Interviewer: Which surface of the target does the binder cover?

Designer: A patch of loops, with adjoining helix and strand residues, on a xylose isomerase domain TIM barrel protein from Bacteroidota. It offers tyrosine rings, histidines and exposed backbone.

Interviewer: The target sequence is: MQRRLFLKQAGFLSAGAFALNQTDLLAGAPAETFKTFGVQLYSVRDVLPKDPKGIMTQLAQMGYKQFESYSGPQGFLWGMSPKEIKSFLNDQGVTMVSTHFNYGAQAGKPDELKKSIDMASEAGLSYLLCPYIGAQKTMDDWKRIADGFNRDGELVRKSGLKFGYHNHDYSFKPLDGQIPQEFLLANTDPKNVMFELDLCWIDVAGQDTIAHLKKYGKRYELCHIKDYTKQNGKPVQNDLGKGAVDFKKTLRVAKDSGIKYFIVEQEEYPQAVMTSMKNDAEYMKKLVV

The starting design, an 84-residue minibinder, is: SKKKEIKEVVDLLLKKDGYKDEKAVKKLVKLMIDKGFTKEDAIEVFFELQGRATAEHVVVVLEAFGKKYDKEELAATVLNMFFQ

How much of this is experimental?

Designer: None: the structures and binding effects are computed, so they are plausible estimates rather than measurements.

Interviewer: Take Q50G with N80S. Binder Gln50 grazes target Tyr42 and Tyr70 through Pro73. Binder Asn80, in helix 5, rests against target Asn102 and Pro131 and hydrogen-bonds to the backbone of Tyr103, Gly104 and Tyr132. Is the variant affinity-enhancing, affinity-reducing or neutral?

Designer: Affinity-reducing, by prediction, compared with the start. No reliable pose emerges. Serine may be too short to reach those backbone groups, but either change could be responsible.

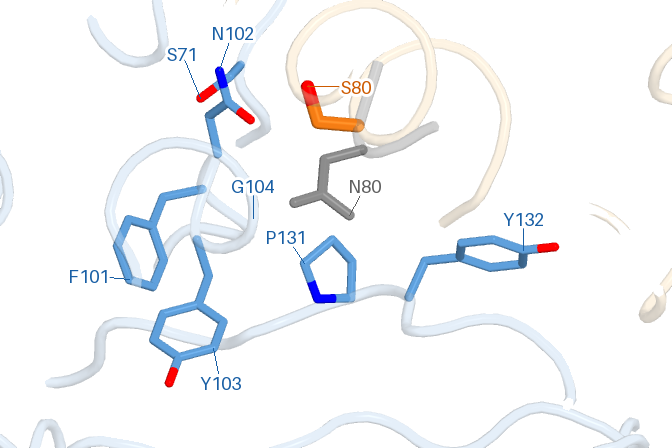
N80S near target Asn102, Tyr103, Gly104 and Tyr132, with the old side chain gray, the new one orange and target residues blue. In every panel, a dashed line is a polar contact in that particular model; the text follows the consensus of the predictions, so the two can differ.

Interviewer: Binder Phe82, in helix 5, hydrogen-bonds through its backbone to target Tyr42. I need something at least as good as the running best. Does F82D clear that bar?

Designer: No, it is predicted to fall short, and its placement is uncertain. Aspartate could make the same backbone bond, so perhaps losing the ring or adding charge unsettles the helix end.

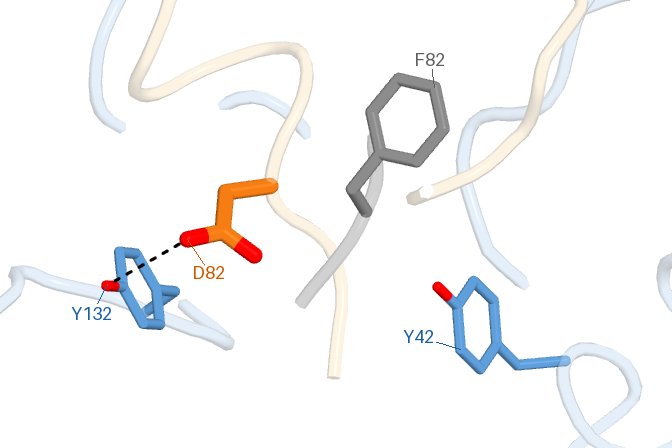
F82D with target Tyr42 and Tyr132.

Interviewer: Any penalty from Q50E, at the binder loop position that skims target Tyr42 and the Tyr70 loop?

Designer: Yes, a predicted penalty, with no dependable pose. Glutamate is about the size of glutamine, so the likely trouble is its negative charge or the loss of the amide's hydrogen-bond donor.

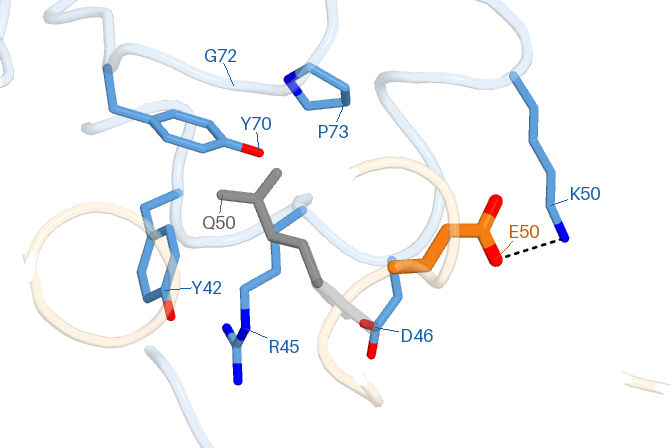
Q50E with target Tyr42, Arg45, Asp46 and Tyr70.

Interviewer: N80W replaces the binder amide that bonds to the target backbone around Gly104. Does it cost us anything?

Designer: Yes, modelled binding is lost relative to the running best, and the new contacts can't be assigned. Asparagine both donates and accepts hydrogen bonds in a small space. Tryptophan probably cannot fit there or reproduce that pattern.

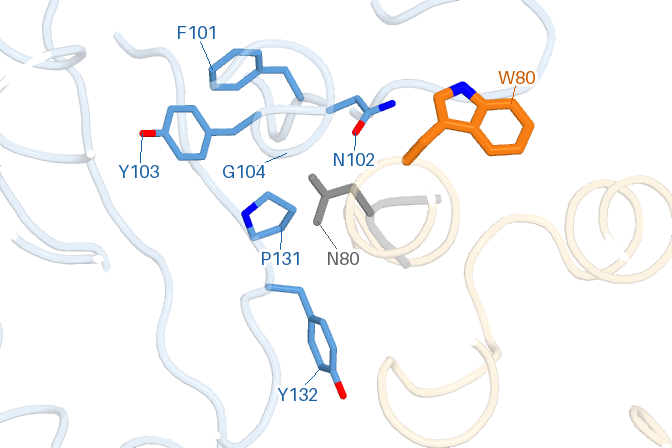
N80W with target Asn102, Tyr103, Gly104, Pro131 and Tyr132.

Interviewer: A76M changes a helix 5 residue lying against target Gly104, and comes with F82D, at the backbone link to target Tyr42. Does the pair improve binding?

Designer: No, it makes predicted binding worse, leaving the pose unresolved. F82D is unfavorable alone, so this says little about the methionine, except that it offers no rescue.

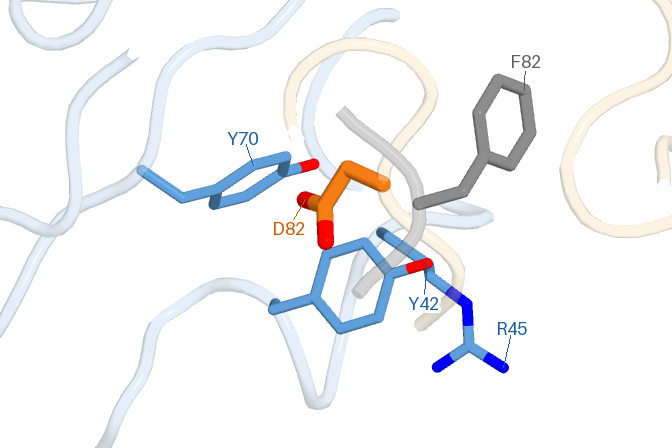
F82D with target Tyr42, Arg45 and Tyr70, the variant superimposed on the earlier design's pose.

Interviewer: Binder Phe47, in helix 3, leans on target Gly72 and Pro73, while binder loop residue Gly51 brushes target Arg45 and Asp46. Would F47Y with G51N compromise the hold?

Designer: Unlikely; the predicted hold stays about the same. Tyr47 keeps the packing and hydrogen-bonds to the target's Gly72 backbone, and Asn51 bonds to target Asp46. Binder Ala76 gains contact with target Ala105, and binder Thr77 bonds to target Asn102. However, binder Asn80 loses its bonds to target Tyr103 and Gly104 and its contact with Pro131. Gains and losses may cancel, and the start remains the running best.

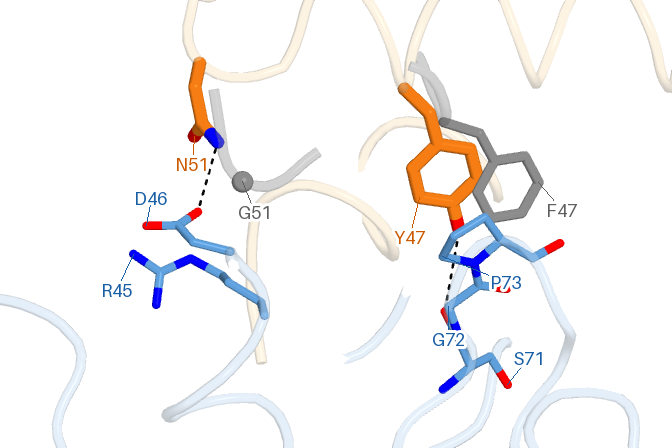
F47Y and G51N with target Arg45, Asp46, Gly72 and Pro73.

Interviewer: Binder Leu79, in helix 5, touches target Tyr132. The binder's terminal Gln84 nestles against target Tyr42, Tyr70 and His100, hydrogen-bonding to His100 and, through its own backbone, to His168. How would you classify L79V with Q84Y?

Designer: As affinity-reducing in the prediction, with no trustworthy pose. Valine is shorter and less suited to helices, and tyrosine may crowd the glutamine's niche, but their effects can't be separated.

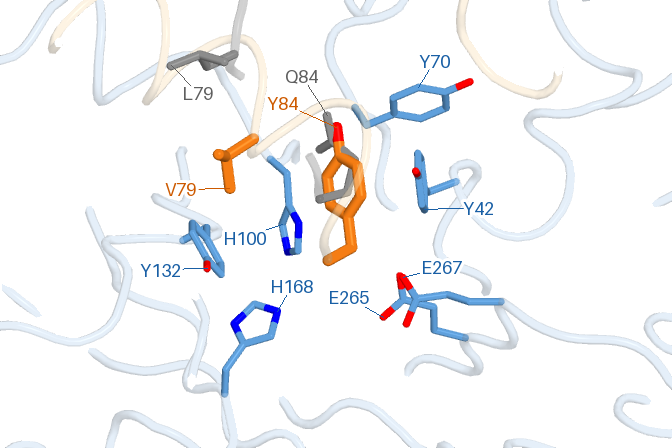
Q84Y and L79V with target Tyr42, Tyr70, His100, Tyr132 and His168.

Interviewer: Suppose Q84Y, at that same niche, comes with F83M, which removes a binder tail ring lying against target Tyr132. Is that at least as good as the running best?

Designer: No, it is expected to fall short. The contacts are uncertain. Q84Y is a shared suspect now, though losing aromatic packing could also matter.

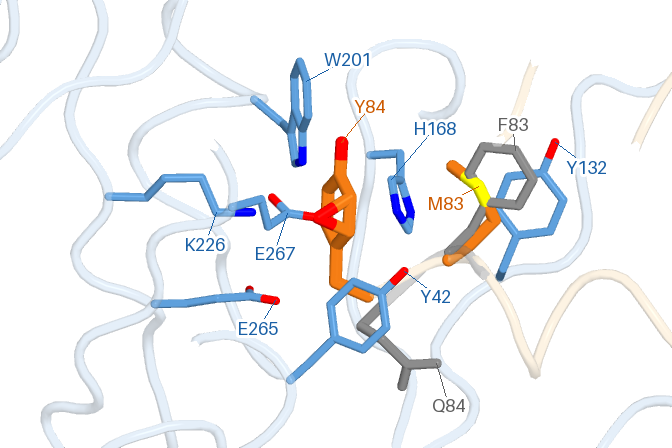
Q84Y and F83M with target Tyr42, Tyr132, His168 and Trp201.

Interviewer: Any penalty from A76H with N80Q? Both original binder residues meet target Gly104, the alanine by packing and the asparagine by hydrogen bonding.

Designer: Yes, a computed penalty, and no convincing bound arrangement. Glutamine's extra carbon may push the amide out of register, or histidine may be too bulky for the alanine's place.

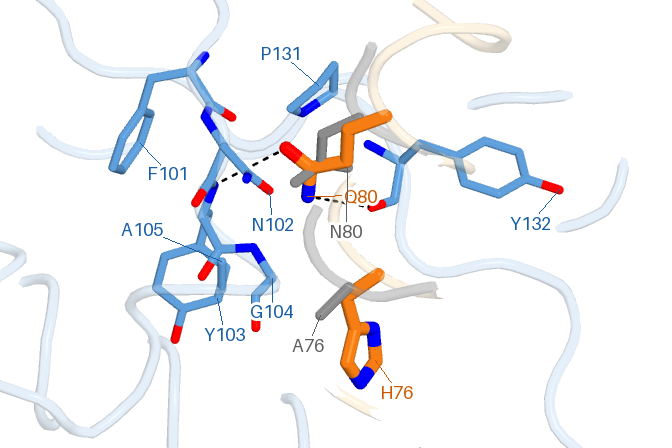
N80Q and A76H with target Asn102, Gly104, Ala105 and Tyr132.

Interviewer: Q50Y with Q84Y replaces the binder glutamines that skim the target's Tyr70 loop and bond to its His100, respectively. Does that cost anything?

Designer: Yes, predicted binding drops, with no clear pose to inspect. Every variant carrying Q84Y fares worse, which suggests a poor fit, although it never appears alone.

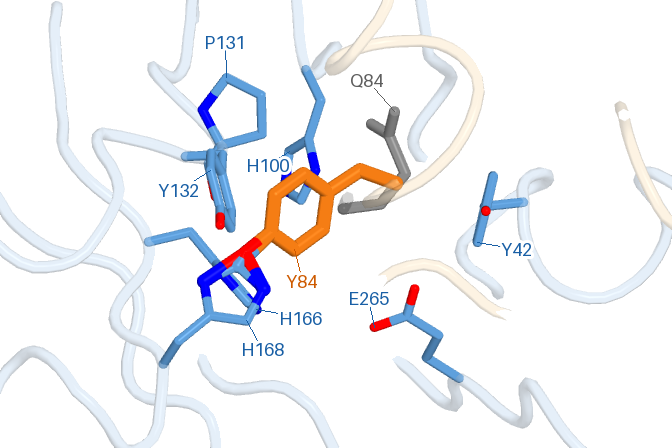
Q84Y with target Tyr42, His100, His166 and His168.

Interviewer: Binder Asp17 sits in a loop and has no lasting contact with the target. Does D17Q improve binding?

Designer: Yes, by a large predicted margin, and it becomes the running best. Gln17 makes no stable contact either. Elsewhere, binder Tyr69 and Glu73 settle against target Ala105, binder Thr77 hydrogen-bonds to target Asn102, and binder Phe47 leaves target Gly72 and Pro73. Removing the charge might adjust the binder's fold or seating, but the contacts don't reveal how.

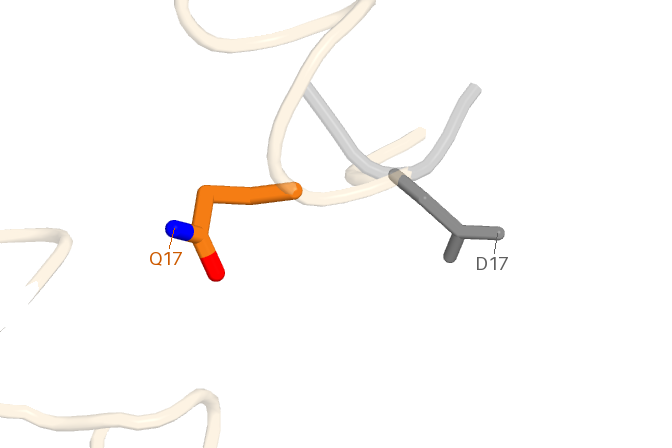
D17Q, with the old binder superimposed on the new pose and no target residue near enough to draw.

Interviewer: With D17Q carried forward, binder Gln50 hydrogen-bonds to the backbone of target Ala135, while binder Gly66, in helix 4, has no regular target partner. Would Q50G with G66A compromise the hold?

Designer: Unlikely; the modelled hold tightens, and both changes join the running best. Neither new residue keeps contact with the target. Binder Glu48 gains packing and a hydrogen bond with target Tyr132, and binder Lys68 forms a salt bridge with target Glu112, while binder Met81 loses target Pro73. Alanine may steady the helix, and glycine may let the loop rearrange; neither earns the credit alone. This also casts suspicion on N80S in the earlier pairing with Q50G, though the background differs.

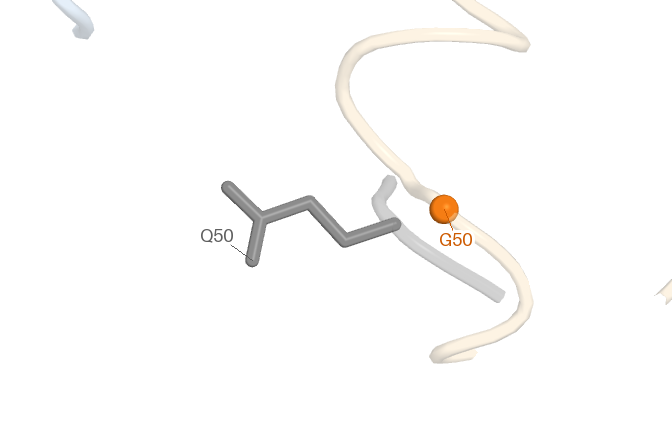
Q50G, with the old binder overlaid on the new pose and no target residue within drawing range.

Interviewer: Binder Leu79 still lies against target Tyr132. Is L79F enhancing, reducing or neutral?

Designer: Neutral for predicted affinity, so the running best stands. Phe79 meets the same tyrosine, suggesting that either hydrophobic side chain covers it adequately.

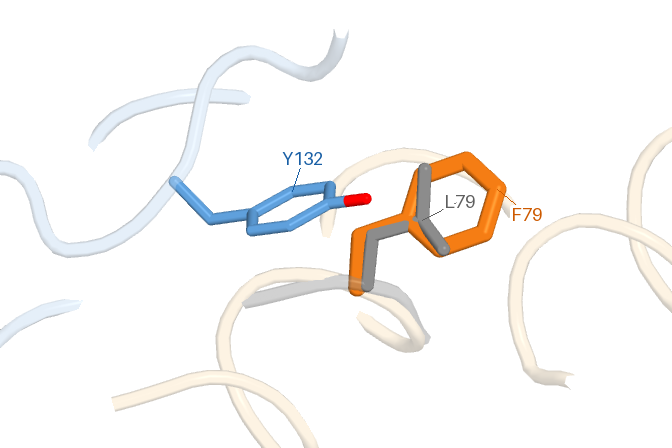
L79F with target Tyr132.

Interviewer: Combine L79F, at that Tyr132 contact, with F47E, where the binder's phenylalanine no longer holds on to the target. Does that clear the bar of the running best?

Designer: Yes, and it is predicted to surpass it, so both changes stay. Phe79 rests on target Tyr132, and Glu47 has no persistent target contact. Since L79F alone is neutral, the gain seems to need F47E, by itself or in combination. Glutamate may suit a solvent-facing position better than an oily ring, but the contacts don't explain the gain.

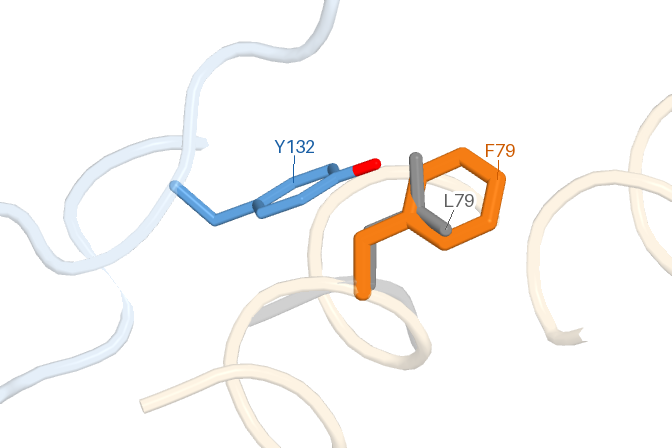
L79F, in the paired variant, beside target Tyr132.

Interviewer: Which design is best overall?

Designer: That one, carrying D17Q, F47E, Q50G, G66A and L79F. Its predicted binding is far better than the start's, and its interface is modelled with confidence. Its sequence is: SKKKEIKEVVDLLLKKQGYKDEKAVKKLVKLMIDKGFTKEDAIEVFEELGGRATAEHVVVVLEAFAKKYDKEELAATVFNMFFQ

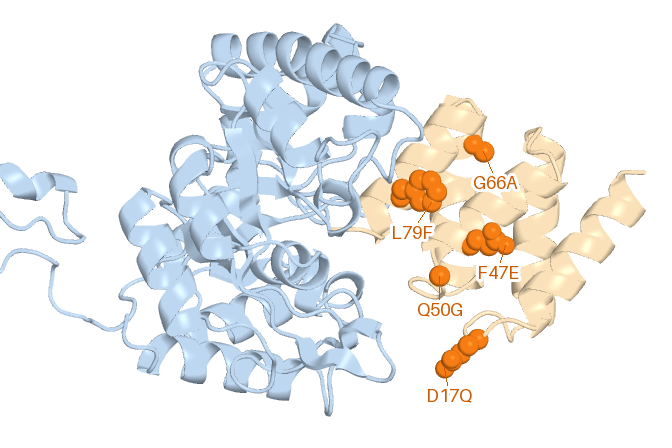
The whole final complex, with the target pale blue, the binder pale orange and side chains that differ from the start as orange spheres.

Interviewer: What does this target want from a binder?

Designer: The predictions favor an interface carried by helix 5 and the tail. Keep a compact amide at binder position 80 for the backbone of target Tyr103, Gly104 and Tyr132. Cover target Tyr132 with leucine or phenylalanine at 79, and retain binder Phe82 by target Tyr42. Small Ala76, aromatic Phe83 and polar Gln84 also look worth keeping in the binder, though that evidence comes from paired changes.

Around this core, binder Glu48 and Thr77 hydrogen-bond to target Tyr132 and Asn102, and hydrophobic binder residues Val60, Phe65 and Met81 cover target Pro73 in the final model. Binder Arg52, Lys68 and Glu73 form salt bridges with target Glu267, Glu112 and Lys109, respectively.

In the starting binder, the predictions disfavor tryptophan at 80, aspartate at 82, glutamate at 50 and, less certainly, tyrosine at 84. They favor preserving the core's chemistry while adjusting binder positions outside it, most clearly with glutamine at 17.